Client: The site has a methionine on one of its loops, a flexible, oily side chain offered to whatever binds there. The target is an N-acetyltransferase domain-containing protein from Eubacteriales, possibly just one domain of it, and the design is a 70-residue minibinder.

Target sequence: MIINIQNVLRTSQLSTEILAGIARTGDYTAQLDSNYYRERLSDSLLTAVVYCDKTVRGVCVCKLSMIPDSCEIDSICIEEGFRRKGLGKKLLAHSLRNMRSQHIKTAYVWVNDGDAEAVEFFTAFGFKPDGKRHSGGSRFKIDIY

Starting binder: MNYRALRRALERAIRGRVTRIEPPEEKRDGSVRLRVIVDGRVYTVLVSEDGKTALYFHQENRSDVRKVRI

The two are predicted to dock like this:
């Protein structure tokens, strides 16, 4: 299995192949087309996609934050058949390195209280709660050195 | 949100005419994200909760994040 991570730097780089791959990472019961994902991803500051053997299997979307020198992780999604292979960790690590190269010093993510898998994932990576809560979720952060 | 003030601030900063402001989306921290079209260019804009600051970037040049006072 050959793993490759690609940055999406401009909206025009969101090809139909990339958007179709991203759509496969979502809830497969949601029948959304590639135009939906193009619209939702056009607002991302940083987007990275992971390929396994030249096929898109995951995405990390990061958006603007009003907190100085920071970025908000909006989502990390891996296609169901490709989870539990370390792709999420690789994609997050890549995205944090990308933030560092743009002089971003802190990453934030909102995690719902009932999502024990997400809590485990981010805390194992080194994220810690920062005390902010909203609508049954908590914000976690990591400092980027 | 004061759309007139936002429009004026963006027009001065970008040096172009705002032709469209799309409906806003409120984020959990009270900031507001929206799309603004200036002379055919699409910008992503994030407005602070107090309405006094905006961050923005052109969707075809995402690494160039700018800040403006409203």
């Amino acid at each position: 299995m050959i793993i490759n991570i690609q940055n999406v730097l401009r909206t025009s780089q969101l090809s139909t192949e990339i958007l179709a791959g991203i759509a496969r990472t979502g809830d497969y019961t949601a029948q959304l087309d590639s135009n939906y994902y193009r619209e939702r991803l056009s607002d991302s500051l940083l987007t990275a996609v992971v390929y396994c053997d030249k096929t898109v299997r995951g995405v990390c979307v990061c958006k603007l934050s009003m907190i100085p020198d920071s970025c908000e992780i909006d989502s990390i999604c891996i296609e169901e058949g490709f989870r539990r292979k370390g792709l999420g960790k690789k994609l997050l690590a890549h995205s944090l390195r990308n933030m560092r190269s743009q002089h971003i010093k802190t990453a934030y993510v909102w995690v719902n209280d009932g999502d024990a898998e997400a809590v485990e994932f981010f805390t194992a990576f080194g994220f810690k709660p920062d005390g902010k809560r909203h609508s049954g979720g908590s914000r976690f952060k990591i400092d980027i050195y | 949100m004061n759309y007139r003030a936002l429009r004026r601030a963006l027009e001065r900063a970008i040096r172009g005419r705002v032709t469209r402001i799309e409906p806003p989306e409120e984020k959990r921290d009270g900031s507001v994200r929206l799309r603004v079209i200036v002379d055919g260019r699409v910008y992503t804009v994030l407005v602070s909760e107090d309405g006094k600051t905006a961050l923005y970037f052109h969707q075809e040049n995402r690494s160039d994040v700018r800040k403006v006072r409203i």

Consultant: That residue is the target's Met66, and the binder's strands lie against its loop. Every structure and outcome here is a prediction, with no measured affinity behind it. Each round compares one binder mutation with the running best, initially the starting design.

Client: Would you expect Leu55→Ser to help this binder engage the target?

Consultant: No, it is predicted to hinder engagement severely. Leu55, on binder strand 4, rests against the target's Met66. With serine, no reliable bound arrangement emerges. A small polar side chain probably cannot replace that hydrophobic cover.

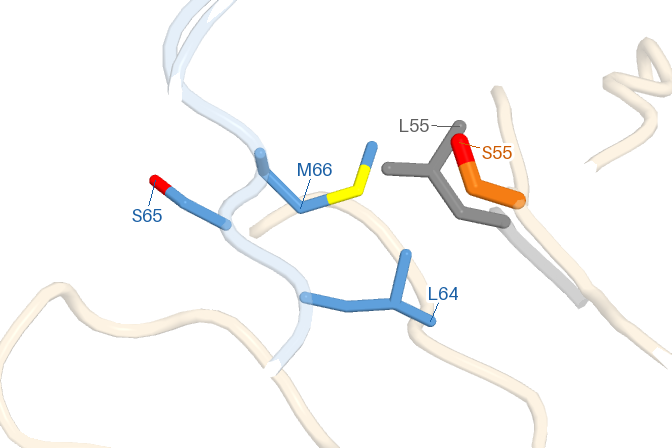
Leu55→Ser beside target Leu64, Ser65 and Met66, with the old side chain gray, the new one orange and target residues blue. Dashes in these pictures mark polar contacts in a single prediction; only those that persist from model to model count as bonds in the text.

Client: Should Ser31→Met worry me or reassure me?

Consultant: Worry you: binding is predicted to be far worse. Ser31, on strand 2, only grazes the target's Met66. Methionine might crowd that spot, but the modelled complex is too uncertain to show the cause.

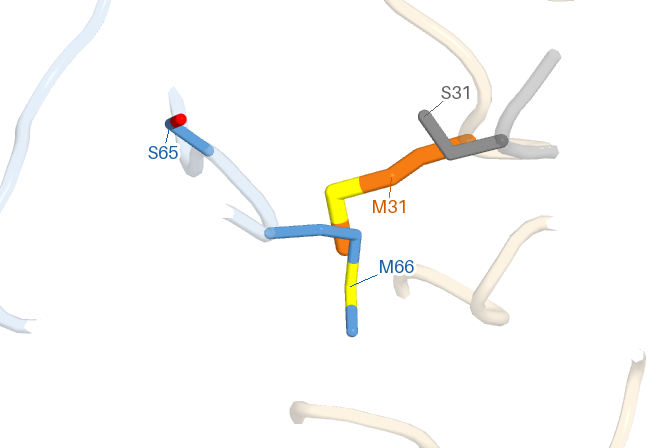
Ser31→Met, overlaid on the earlier design's pose, near target Ser65 and Met66.

Client: How does Arg28→Asp alter the way the binder recognises the target?

Consultant: Predicted recognition worsens. From a binder loop, Arg28 lies against the target's Trp110 and His134. Aspartate hydrogen-bonds to His134 but gives up that packing, and binder Lys27 loses its bond to the target's Leu64 backbone. Arginine's long, flat-ended side chain probably suits those rings better.

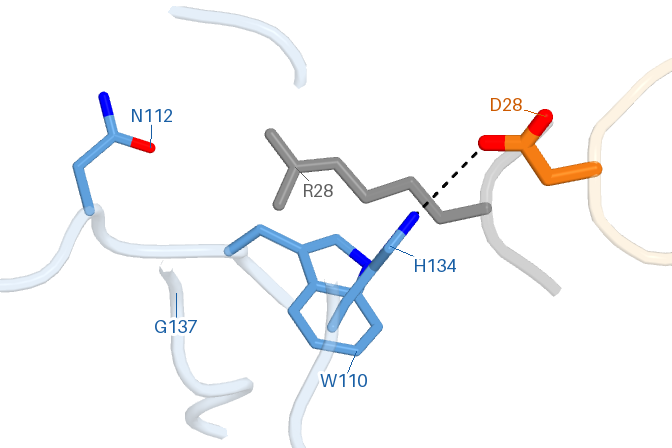
Arg28→Asp with target Trp110, Asn112, His134 and Gly137.

Client: Is binding better after Lys27→Pro, or not?

Consultant: Not. It's predicted to be worse. Lys27, on strand 1, hydrogen-bonds to the target's Leu64 backbone and forms a salt bridge with its Glu72. Proline makes no lasting contact, and binder Arg33 and Arg35 each lose a salt bridge too. New contacts elsewhere apparently fail to compensate, and proline may also distort the strand.

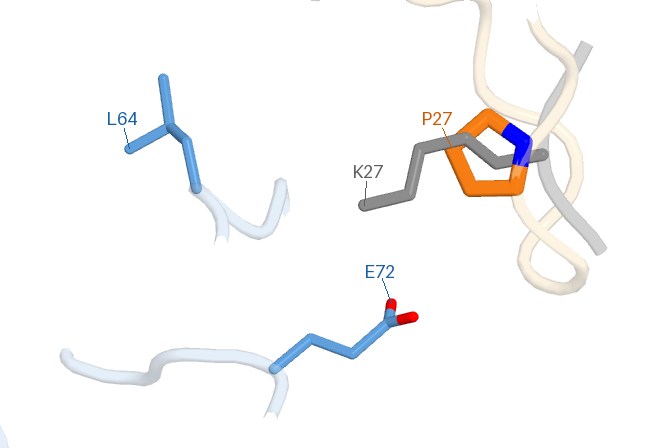
Lys27→Pro with target Leu64 and Glu72.

Client: Suppose Val47→Phe were introduced. What would happen to binding?

Consultant: Probably little change, by the prediction. Val47, on strand 3, just brushes the target's Met66. Phenylalanine finds no consistent partner, although binder Ser48 now settles against Met66. The added bulk seems to miss the interface, and the starting design remains the running best.

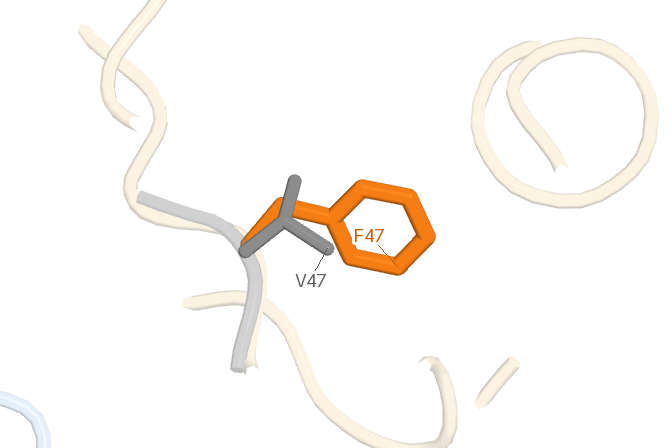
Val47→Phe, with no target residue near enough to draw.

Client: Would you expect Glu60→Ile to help?

Consultant: No, predicted engagement is about the same. Glu60, in a binder loop, hydrogen-bonds to the side chain and backbone of the target's Ser12. Isoleucine drops those bonds, while binder Arg28 gains one to target Asn112. The Ser12 bonds look dispensable, perhaps because water serves equally well there.

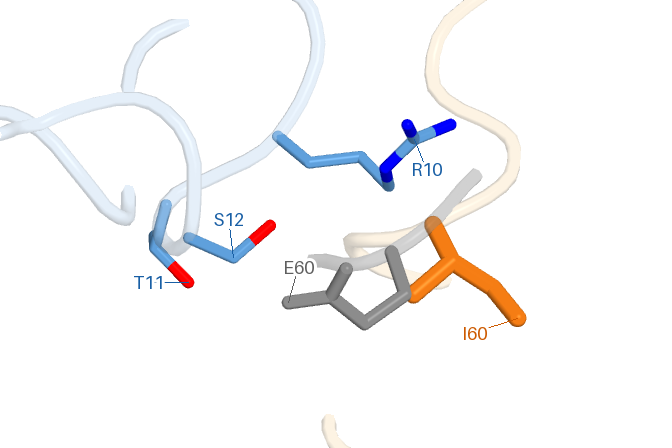
Glu60→Ile with target Arg10, Thr11 and Ser12.

Client: Is Leu46→Val cause for worry or for hope?

Consultant: Worry, as binding is predicted to worsen. Leu46, on strand 3, nestles against the target's Leu64, Ser65 and Met66. Valine keeps Leu64 and Met66 but loses Ser65. Although still hydrophobic, it is a carbon smaller and probably fits the loop less closely.

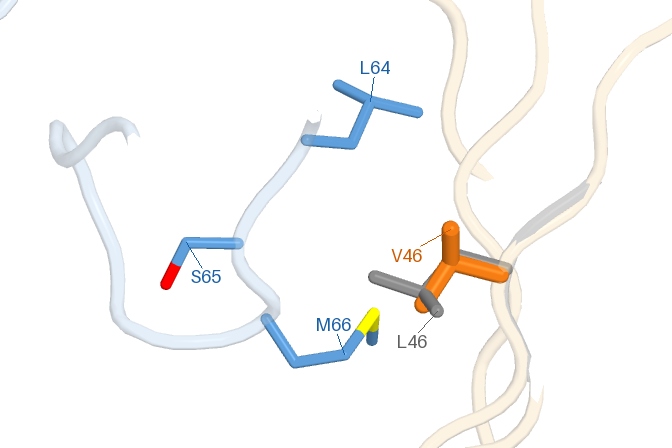
Leu46→Val with target Leu64, Ser65 and Met66.

Client: How does Thr53→Glu alter recognition?

Consultant: Recognition is predicted to improve, and this becomes the running best. Position 53, on strand 4, touches the target's Met66 with either side chain. Glutamate's methylene groups can lie against methionine while its charge stays in water, but the unchanged contacts don't explain the gain.

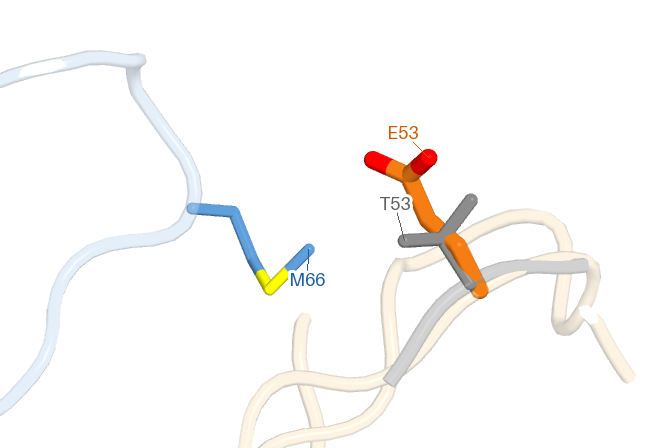
Thr53→Glu with target Met66.

Client: With Glu53 in place, is binding better after Arg62→Tyr, or not?

Consultant: Not. It's far worse in the prediction. From its binder loop, Arg62 hydrogen-bonds to the target's Thr11 and Ser44 and to the backbone at Ser42 and Ser44. Tyrosine presses against target Leu9, Arg10, Ser44 and Leu45 and makes backbone bonds at Thr11 and Ser42. However, the Ser44 bonds go, and binder Arg35, Thr44 and Gln59 lose polar links to target Asp43. Added packing seems a poor substitute for arginine's charged, hydrogen-donating tip.

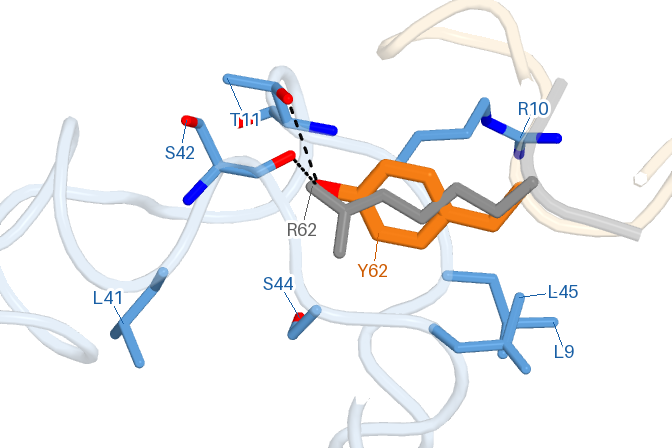
Arg62→Tyr with target Leu9, Arg10, Thr11, Leu41, Ser42, Ser44 and Leu45.

Client: Suppose we introduced Arg35→Tyr. What would happen?

Consultant: Binding is expected to weaken. Arg35, on strand 2, forms salt bridges with the target's Glu39 and Asp43 and hydrogen-bonds to its Ser42 and Glu39 backbone. Tyrosine retains only packing and hydrogen bonding at Asp43, and binder Gln59 loses its bonds to Ser42 and Asp43. This acidic patch appears to want a positive charge.

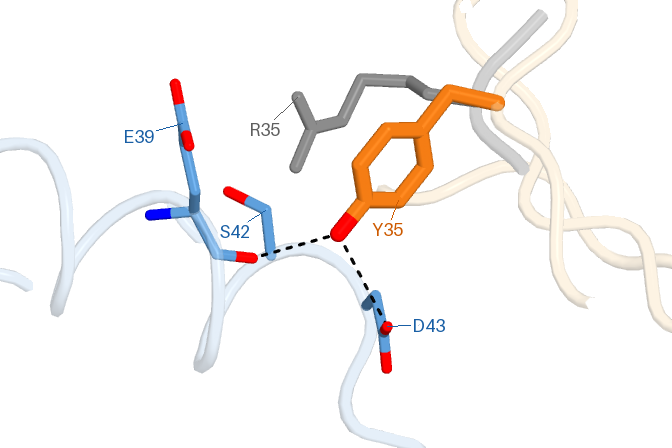
Arg35→Tyr with target Glu39, Ser42 and Asp43.

Client: Would you expect Pro24→Lys to help engagement?

Consultant: Yes, it is predicted to help, and it joins Glu53 in the running best. Pro24, on strand 1, has no regular contact with the target, whereas lysine forms a salt bridge with target Glu39. Binder Glu25 also pairs with target Lys63, and some nearby hydrogen bonds shift or disappear. The new charge pairs are a plausible cause, though removing proline may also relax the strand.

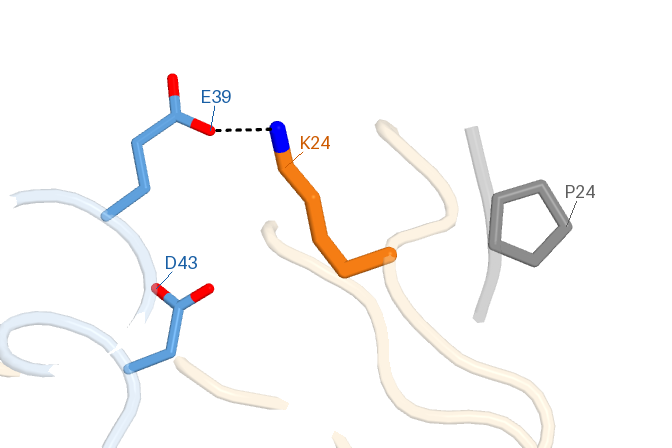
Pro24→Lys with target Glu39 and Asp43.

Client: Should I be uneasy or hopeful about His58→Asp?

Consultant: Neither, as it seems to leave predicted binding alone. Position 58 is on strand 4, and neither side chain keeps contact with the target, which probably explains the indifference. Histidine stays.

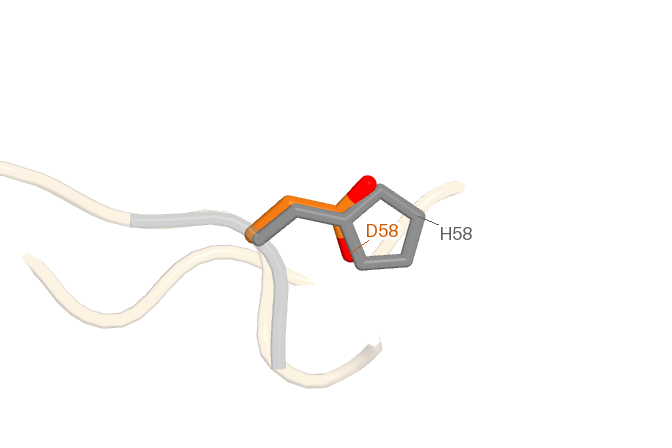
His58→Asp, with no target residue within drawing range.

Client: How does Arg33→Leu alter the way the target is recognised?

Consultant: Predicted recognition improves, so Leu33 enters the running best alongside Lys24 and Glu53. Arg33, on strand 2, forms a salt bridge with the target's Asp43. Leucine gives that up and leans on target Lys63, whose stem is hydrocarbon. Arginine sat near that lysine's like charge in the starting design, so relief of repulsion may contribute.

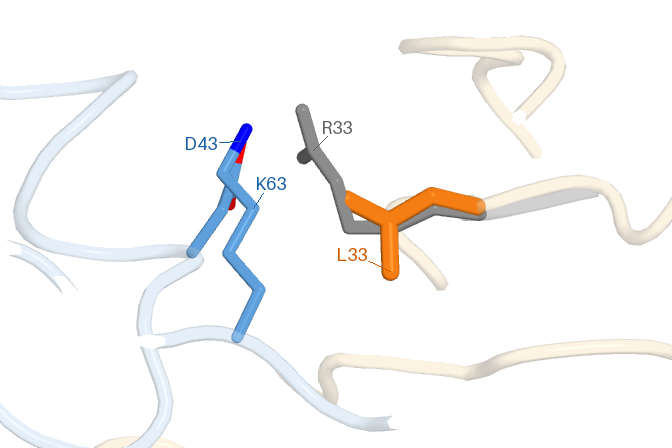
Arg33→Leu with target Asp43 and Lys63.

Client: Is binding better after Glu60→Asp, or not?

Consultant: Not better; it's predicted to be about the same. By now this loop glutamate only skims the target's Arg10, Thr11 and Ser12, and the shorter aspartate skims just Arg10. As with isoleucine, the position seems to matter little. Glu60 stays.

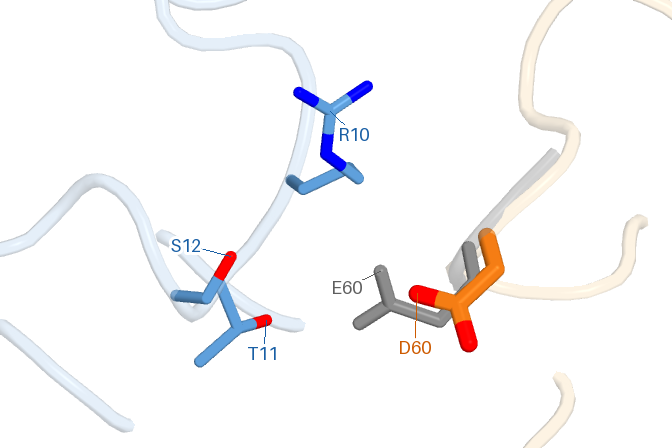
Glu60→Asp with target Arg10, Thr11 and Ser12.

Client: Suppose Leu46→Tyr were introduced. What would happen to binding?

Consultant: It is predicted to weaken sharply. On strand 3, tyrosine still touches the target's Leu64 and Met66 and adds a hydrogen bond to the Leu64 backbone, but loses leucine's contact with Ser65. Binder Lys27 loses its own bond to that backbone, and binder Leu33 leaves target Lys63. Together with valine, this suggests a space that fits leucine, with the larger ring disturbing its neighbours.

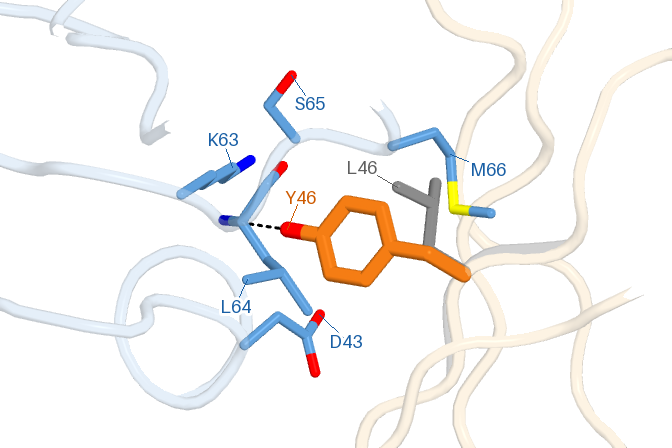
Leu46→Tyr with target Asp43, Lys63, Leu64, Ser65 and Met66.

Client: Would you expect Arg62→Ile to help?

Consultant: No, it should hinder engagement greatly, according to the prediction. In the running best, this loop arginine hydrogen-bonds to the target backbone at Leu9, Ser42 and Ser44. Isoleucine packs against target Leu9 and Leu45, but its side chain cannot donate hydrogen bonds, so those backbone groups probably lose a well-placed partner.

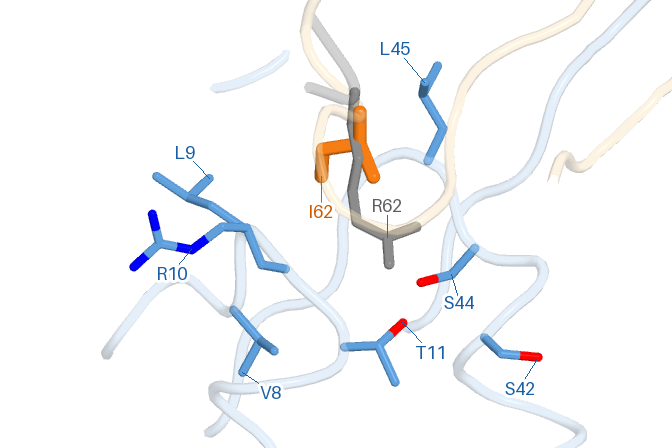
Arg62→Ile with target Val8, Leu9, Arg10, Thr11, Ser42, Ser44 and Leu45.

Client: Should Arg62→Leu worry me or encourage me?

Consultant: Worry you, since predicted binding is much worse. At this loop position, leucine touches the target's Leu9 and Arg10 and bonds to Leu9 backbone to backbone, but arginine's bonds to Ser42 and Ser44 vanish. Tyrosine, isoleucine and leucine all remove the positive charge and the Ser44 bonding, which may be their shared weakness.

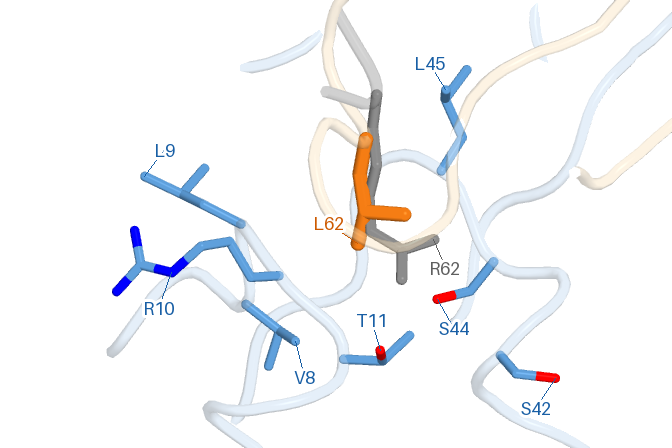
Arg62→Leu with target Val8, Leu9, Arg10, Thr11, Ser42, Ser44 and Leu45.

Client: How does Gln59→His alter recognition?

Consultant: Predicted recognition is essentially unchanged. Gln59, in a binder loop, rests on the target's Ser42 and hydrogen-bonds to its backbone and to target Asp43. Histidine loses the backbone bond but keeps the rest, which seems sufficient. Binder Leu33 also parts from target Lys63, so that contact may not be essential. Gln59 stays.

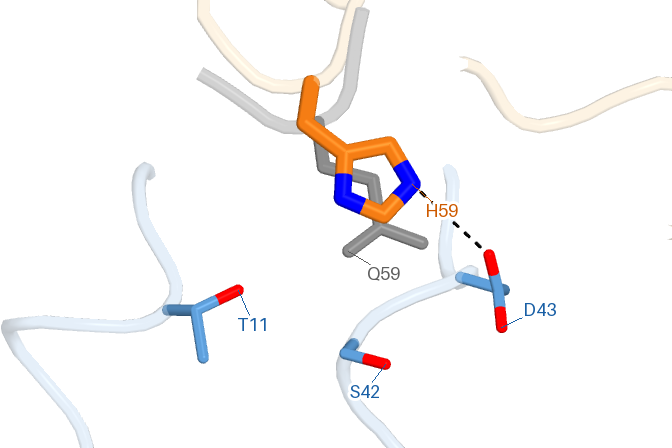
Gln59→His with target Thr11, Ser42 and Asp43.

Client: Which design comes out best overall?

Consultant: The one carrying Pro24→Lys, Arg33→Leu and Thr53→Glu. It is predicted to bind far better than the starting design, with a confidently modelled interface.

Final binder: MNYRALRRALERAIRGRVTRIEPKEEKRDGSVLLRVIVDGRVYTVLVSEDGKEALYFHQENRSDVRKVRI

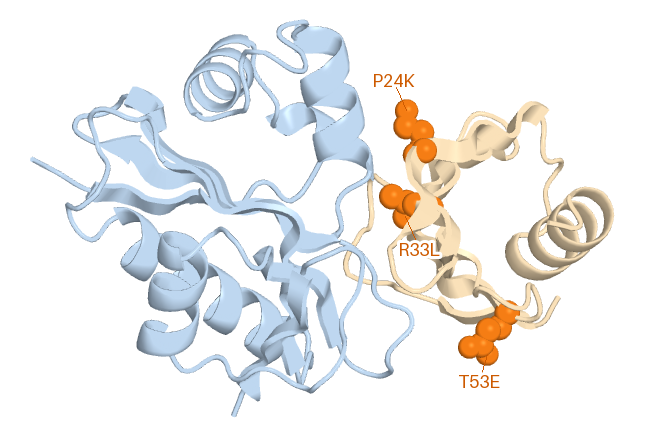
The whole final complex, with the target pale blue, the binder pale orange and side chains that differ from the start as orange spheres.

Client: So what does this target want from a binder?

Consultant: The predictions favor close hydrophobic cover over the target loop from Leu64 to Met66, with leucine at binder positions 46 and 55. Binder Phe57 and Val65 also touch target Leu64, though neither is varied here. At binder position 53, glutamate is preferred to threonine.

Around that cover, they favor well-placed positive side chains on the binder: Arg62 for the target backbone at Leu9, Ser42 and Ser44, Lys24 and Arg35 for target Glu39, Lys27 for target Glu72 and the Leu64 backbone, and Arg28 against target Trp110 and His134. Beside the target's Lys63, however, binder position 33 does better with leucine than arginine. Binder positions 47, 58, 59 and 60 tolerate the replacements tried, without gain.

In the binder, the predictions argue against shrinking or enlarging Leu46, serine at 55, methionine at 31, proline at 27, aspartate at 28 and tyrosine at 35, and against trading Arg62's hydrogen bonds for hydrophobic packing.